# Nanobody design review: a Pseudomonas bacteriophage protein

Target, a bacteriophage protein from Pseudomonas (possibly one domain of it): MGMSAALSQDLLKYYFTAGAPITRPSAWYLSLHTADPGRSGGSEVAAGTDSAYARKAISFAVADAGSDGIFEAKNSADVNMNAGAVGASYIVTHVGVWTAATGGTFLGSIQLAVPLSTVAGTINSFATGDLYFEGI

Starting nanobody, numbered sequentially like the target: QVQLVESGGGLVRPGGSLRLSCAASGSISSINVLGWYRQAPGKQRELVARIHRIQPTTYADSVKGRFTISRDNAKNAVYLQMNSLKPEDTAVYYCNARRYGPSDEDYWGQGTQVTVSS

Modelled complex:
Amino acid sequence: MGMSAALSQDLLKYYFTAGAPITRPSAWYLSLHTADPGRSGGSEVAAGTDSAYARKAISFAVADAGSDGIFEAKNSADVNMNAGAVGASYIVTHVGVWTAATGGTFLGSIQLAVPLSTVAGTINSFATGDLYFEGI
Amino acid sequence: QVQLVESGGGLVRPGGSLRLSCAASGSISSINVLGWYRQAPGKQRELVARIHRIQPTTYADSVKGRFTISRDNAKNAVYLQMNSLKPEDTAVYYCNARRYGPSDEDYWGQGTQVTVSS
């Protein structure tokens, strides 16, 4: 999964028209999803499923060019989600990126190769460089 | 610093199979992306397959269903199983490793020749 509908529209406006894009984000947040978020960021873990769940701040850097000419935006530090609350029981299939801790604009999602089972006390962690978007 | 050495190339008839191996000089468990690329004479190097630490494996459309990339962290190796080989698969195959960190690292092997002909 790649860029959201909103991000795709902004990039096209920015590079191919005289129109200004919508506000440049000042912060980025990682979300957990139990199904494919689609282009709008659905299926995010809800408080009713896990009362300890919150999005976590994430930072990105553009990786140096690979020898294939494809650039990537990768997480520049580890991200550790909150431990699952008592009673939590769900499977994370995707992660998402937003411009705010709540609400905000959905920027895109990443499918996980292996879904993550989350129960009470589980800390879903993502090492530096494991979360990236390719600039195709 | 990671060194990559490919092996397993050779001459094979159309419809045959080969398994390429890429031995790494150090642990591959911390490497974010491992991949195989190929370059035929007169052509640009192209992606064949990538295997990621936590994201789904990626294949070029031309090899989907015929090639399988895998990794063995215990042996510090990455493999490319190539089935149903076609003359169009003839190329030098290169192993690639990318490690993201304070400074991004991009390592390449020397390549191994695969030739598919009758």

All structures and effects described here come from computational prediction, not from measurement.

## CDR2 and CDR3 contacts

Trial 1 is Pro56Val, in CDR2, where the binder's proline rests against target Gln111 and Ala113. Predicted recognition of the target is better, and this variant becomes the parent sequence. Val56 still touches Gln111 and adds a backbone-to-backbone hydrogen bond with it. Proline has no amide hydrogen to donate, so freeing the backbone probably explains the gain.

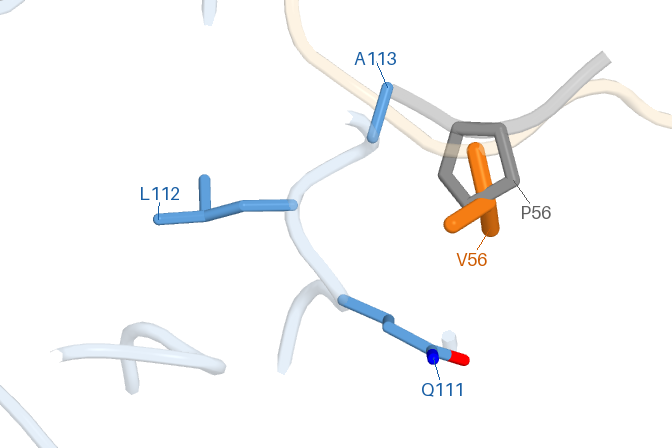
Pro56Val beside target Gln111 and Ala113, with the old side chain gray, the new one orange and target residues blue. These views use one predicted model apiece and draw its polar contacts as dashes; the text follows the consensus of the predictions, so the two can differ.

Trial 2 alters CDR3 by Arg98Phe. The arginine forms salt bridges with target Asp68 and Glu72 and hydrogen-bonds to the Ala65 backbone. The modelled grip loosens, and the mutation is dropped. Phe98 lies against target Ala63, Ala65 and Lys74, but in this parent sequence that packing apparently cannot repay the lost charge pairing.

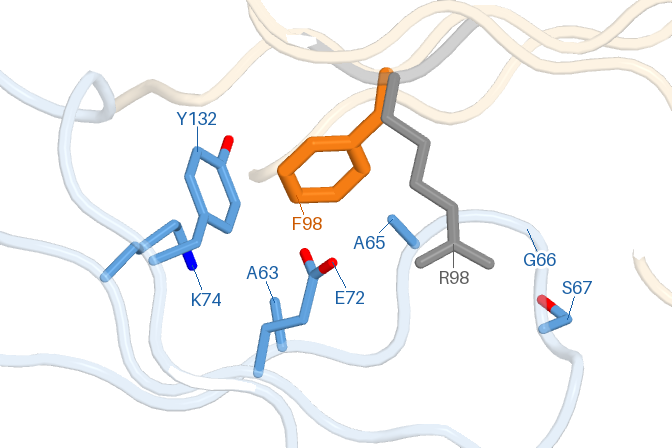
Arg98Phe among target Ala63, Ala65, Glu72 and Lys74.

Trial 3 is His52Tyr/Asp106Asn. In CDR2, His52 stacks against target Tyr132 and hydrogen-bonds to it; in CDR3, Asp106 touches target Ala65 and bonds to Ser67. The pair strengthens the predicted interaction, and both are carried forward. Tyr52 stays against Tyr132 while reaching target Glu72 with a hydrogen bond. Asn106 has no stable contact, and binder Arg98 loses its salt bridge to Asp68. The tyrosine's reach is a plausible cause, as is removing a negative charge near an acidic loop, but neither mutation is tested alone.

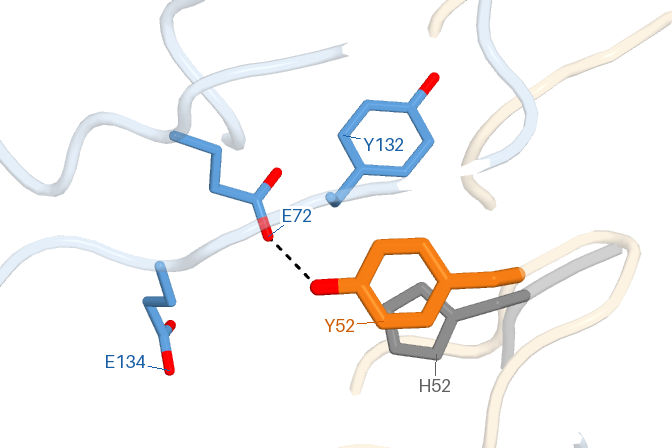
His52Tyr with target Glu72, Tyr132 and Glu134.

## Around the target's Gln111 strand

Trial 4 is Val33Arg/Val56Pro. CDR1's Val33 leans on target Tyr132, and Val56 makes the backbone bond to Gln111. Predicted affinity falls relative to the parent sequence, which stays in place. Arg33 gains a salt bridge with target Glu72 but leaves Tyr132, while Pro56 touches Gln111, Leu112 and Ala113 without the backbone bond. Either loss could contribute.

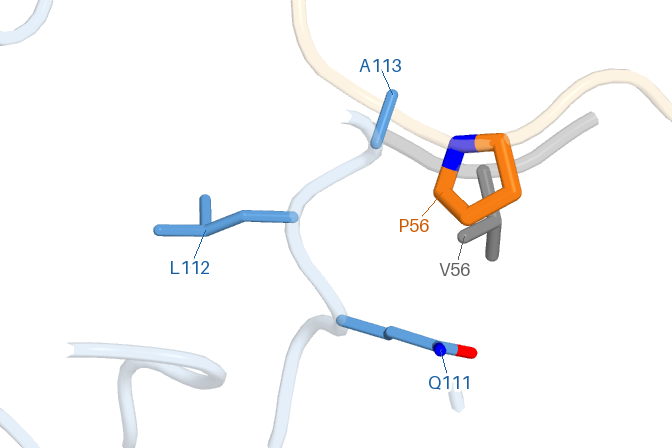
Val56Pro along target Gln111, Leu112 and Ala113.

Trial 5, Val56Gly, removes the side chain that sits against target Gln111. Binding would probably be severely compromised, and the model cannot place this binder with confidence. Glycine keeps its amide hydrogen, so that alone seems insufficient; valine may also supply packing and hold the backbone extended.

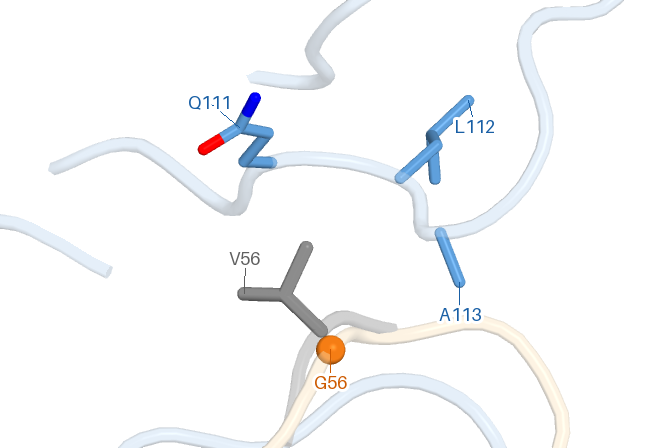
Val56Gly next to target Gln111, Leu112 and Ala113.

## The face around target Glu72

Trial 6 is Arg50Val/Tyr100Arg. CDR2's Arg50 pairs with target Glu72 and Glu134, and CDR3's Tyr100 covers target Ala63, Lys74 and Tyr132. Predicted affinity is sharply down, with no reliable bound structure. Valine cannot form salt bridges, and Arg100 would bring positive charge close to Lys74, so either mutation could be responsible.

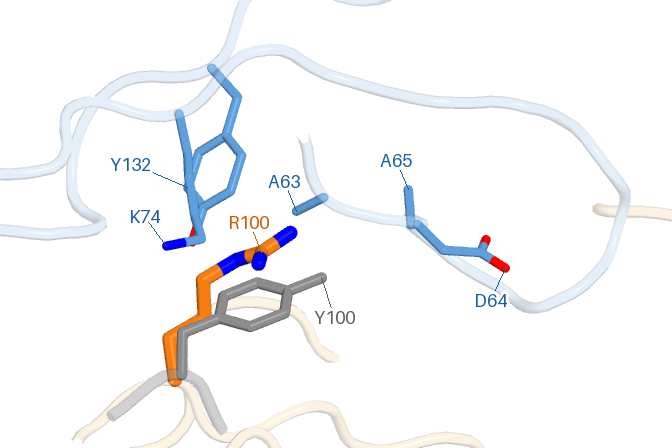
Tyr100Arg, laid onto the parent sequence's pose, near target Ala63, Lys74 and Tyr132.

Trial 7 is Arg50His/Arg53Lys/Asn106Gly. Arg50 bridges to the two target glutamates, CDR2's Arg53 pairs with target Asp130, and Asn106 has no lasting partner. Predicted recognition is far poorer, and the binder's position is uncertain. Histidine is shorter than arginine and mostly neutral, which may break the glutamate pairing, though the other two mutations could share the blame.

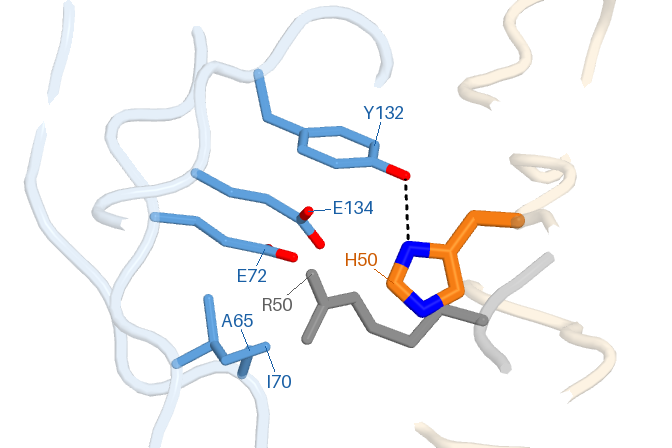
Arg50His facing target Glu72, Tyr132 and Glu134.

Trial 8 alters the binder by Arg50Tyr/Arg98His. Arg50 holds the same salt bridges, while Arg98 now touches target Ala65 and bonds to the backbone of Asp64 and Ala65. The modelled grip loosens greatly, again without a trustworthy complex. These three rejected variants all lose Arg50, suggesting that its charge matters, but none isolates it.

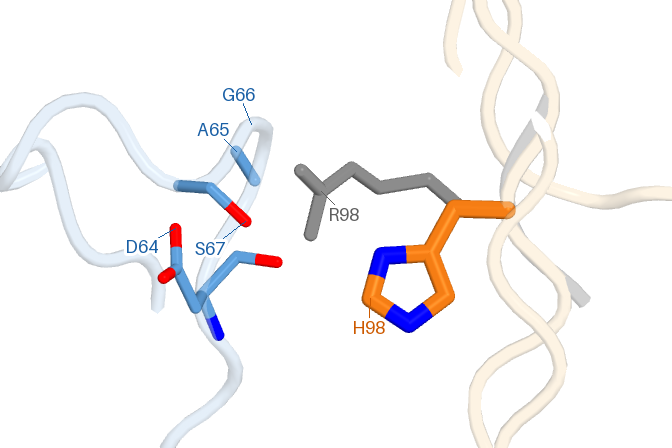
Arg98His, laid onto the parent sequence's pose, by target Asp64, Ala65, Gly66 and Ser67.

## CDR2 between target Gln111 and Tyr132

Trial 9 makes Val56Pro alone, replacing the valine that bonds to the target's Gln111 backbone. It greatly weakens the predicted interaction. Pro56 touches Gln111 and Ala113, but the backbone bond is gone, as is the bond from binder Tyr52 to target Glu72. This supports the reading of trial 1. The milder loss in trial 4 hints that Arg33 partly compensates for the proline there.

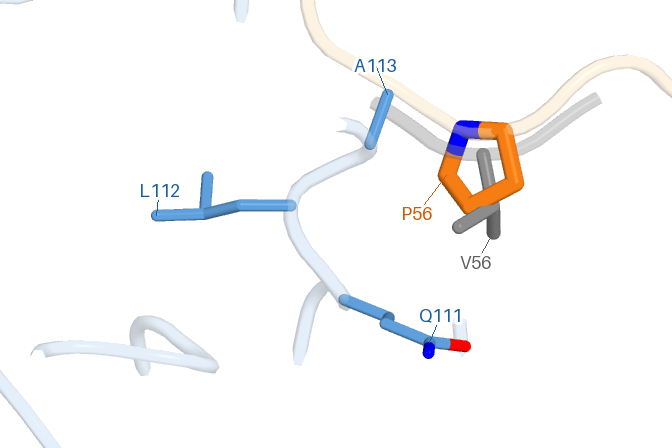
Val56Pro against target Gln111 and Ala113.

Trial 10 is Tyr52Phe/Val56Glu. Tyr52 spans target Glu72 and Tyr132, and Val56 lies along Gln111. Computed affinity falls far below that of the parent sequence. Glu56 keeps both the backbone bond and the packing, whereas Phe52 keeps Tyr132 but loses Glu72. The missing hydroxyl is a likely cost, although a glutamate beside the target's largely nonpolar Leu112 and Ala113 may also be unfavorable.

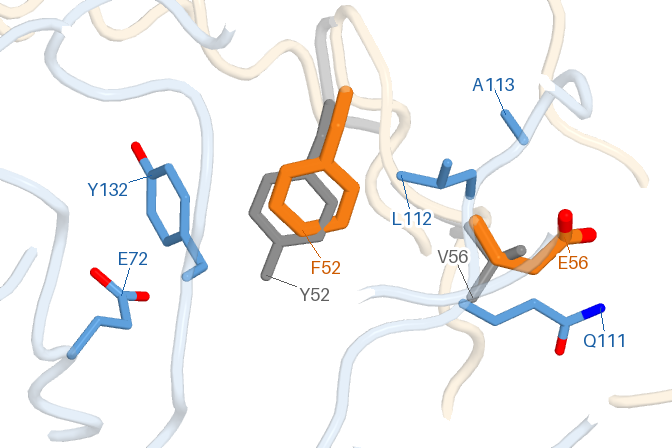
Tyr52Phe/Val56Glu with target Glu72, Gln111, Ala113 and Tyr132.

Trial 11, Tyr52Ser, shortens the side chain that touches both target Glu72 and Tyr132. Binding is expected to be badly compromised, and no dependable docking emerges. Serine has a hydroxyl but probably neither the length to reach Glu72 nor the surface to cover Tyr132.

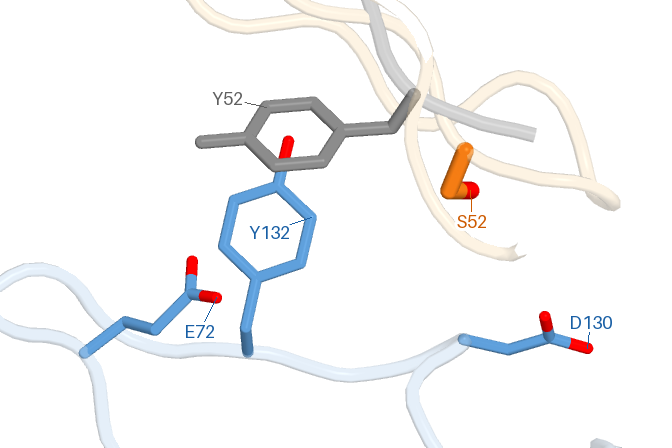
Tyr52Ser near target Glu72, Asp130 and Tyr132.

Trial 12 is Gln55Ile. This CDR2 glutamine nestles against target Ile110 and Tyr132 and hydrogen-bonds to the Tyr132 backbone. Predicted affinity is down, so glutamine stays. Ile55 keeps both packing partners and adds target Met1, but loses the hydrogen bond. Extra nonpolar contact seems a poor exchange for satisfying the target's backbone.

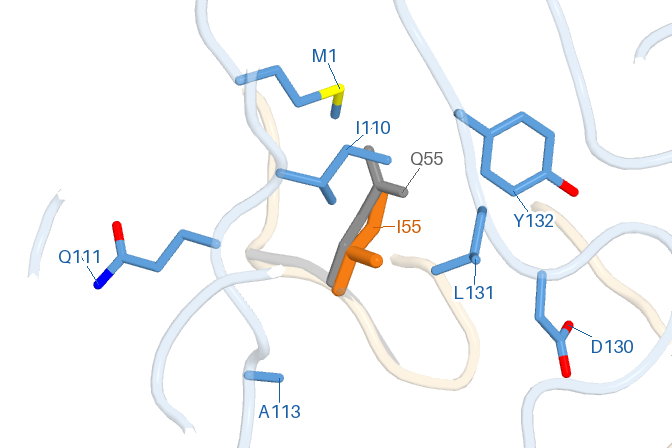
Gln55Ile among target Met1, Ile110 and Tyr132.

Trial 13, Tyr52Arg, again replaces the ring that contacts target Glu72 and Tyr132. Predicted recognition is poorer, and tyrosine is retained. Arg52 forms salt bridges with target Glu72 and Glu134 and still lies against Tyr132, so the contacts do not explain the loss. It may compete with binder Arg50 for those glutamates. The penalty is smaller than for serine, consistent with a need for reach and bulk.

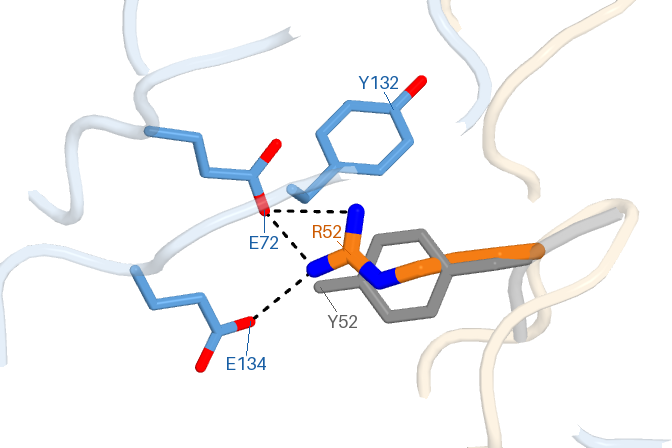
Tyr52Arg with target Glu72, Tyr132 and Glu134.

## CDR3 and the target's Ala65 loop

Trial 14 alters the binder by Tyr100Trp, where tyrosine covers target Ala63, Lys74 and Tyr132. The modelled grip stays about as it was, and the parent sequence is unchanged. Trp100 keeps all three contacts and adds a hydrogen bond to Tyr132. The site appears to accept either ring without rewarding the larger one.

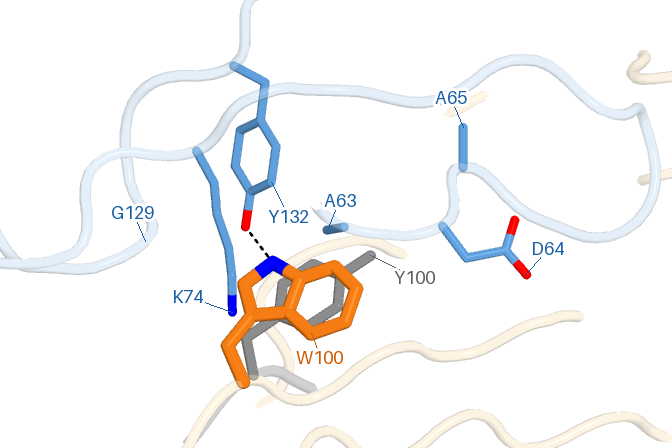
Tyr100Trp over target Ala63, Lys74 and Tyr132.

Trial 15 is Asn32Gly/Thr57Pro/Arg98Phe. CDR1's Asn32 bonds to the backbone of target Gly129, CDR2's Thr57 has no consistent contact, and Arg98 bonds to the backbone of target Asp64 and Ala65. Together the mutations strengthen the predicted interaction, and all three are kept. Gly32 only grazes target Gly129 and Tyr132, Pro57 makes no steady contact, and Phe98 settles against Ala63, Asp64 and Ala65. In the framework, Tyr37 regains a bond to target Asp68 and Leu47 meets Ile70. Unlike in trial 2, Arg98 has no salt bridges to give up, which may make phenylalanine affordable. No single mutation can be credited, however.

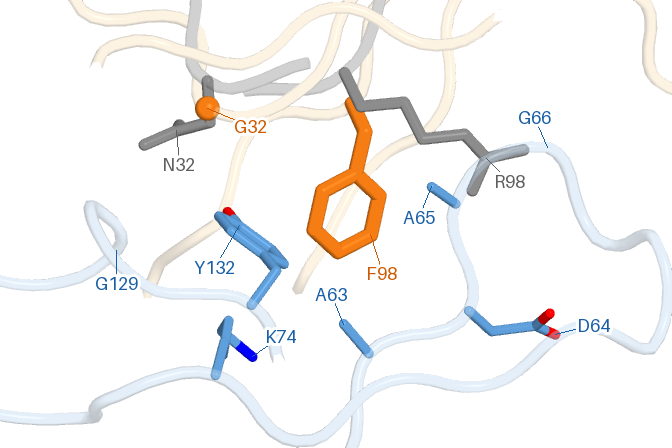
Asn32Gly/Arg98Phe with target Ala63, Asp64, Ala65, Gly129 and Tyr132.

## The assembled interface

The best design overall comes from trial 15 and carries Asn32Gly/His52Tyr/Pro56Val/Thr57Pro/Arg98Phe/Asp106Asn. Its interface is modelled with confidence, and its predicted binding is far better than that of the starting nanobody.

Its sequence is: QVQLVESGGGLVRPGGSLRLSCAASGSISSIGVLGWYRQAPGKQRELVARIYRIQVPTYADSVKGRFTISRDNAKNAVYLQMNSLKPEDTAVYYCNAFRYGPSDENYWGQGTQVTVSS

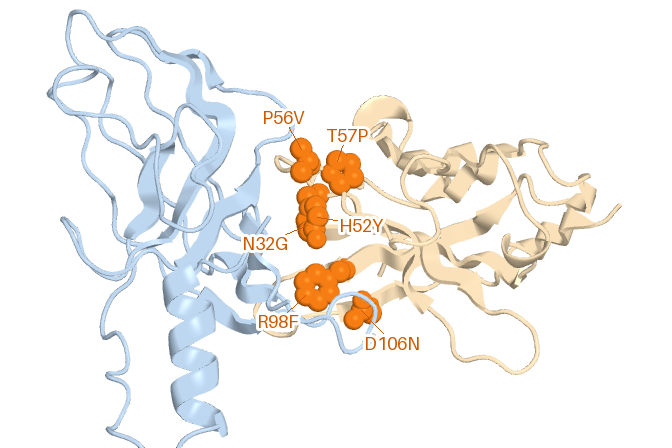
The whole final complex, with the target pale blue, the binder pale orange and side chains that differ from the start as orange spheres.

## What the target asks of a binder

The predictions favor a CDR2 that pairs backbone to backbone with the target, Ile54 with Ala113 and Val56 with Gln111. Binder position 56 appears to need both a free amide and a side chain, with valine the best tried. Position 55 favors glutamine, which packs while bonding to the target's Tyr132 backbone, and position 52 favors tyrosine, which links target Glu72 and Tyr132.

The best model meets the target's acidic residues with arginines: Arg50 for Asp68 and Glu72, and Arg53 for Asp130. Near target Lys74, it uses Asp104 for a salt bridge and an aromatic ring at 100, where tyrosine and tryptophan fare alike in the trial comparing them. Binder Phe98, Asn106 and framework Tyr37 hold the target's Ala65 loop, though phenylalanine is favored only alongside other mutations.

The predictions argue against proline or glycine at binder position 56, serine or arginine at 52, and isoleucine at 55. They also counsel caution about replacing Arg50, or replacing Arg98 while it still forms salt bridges.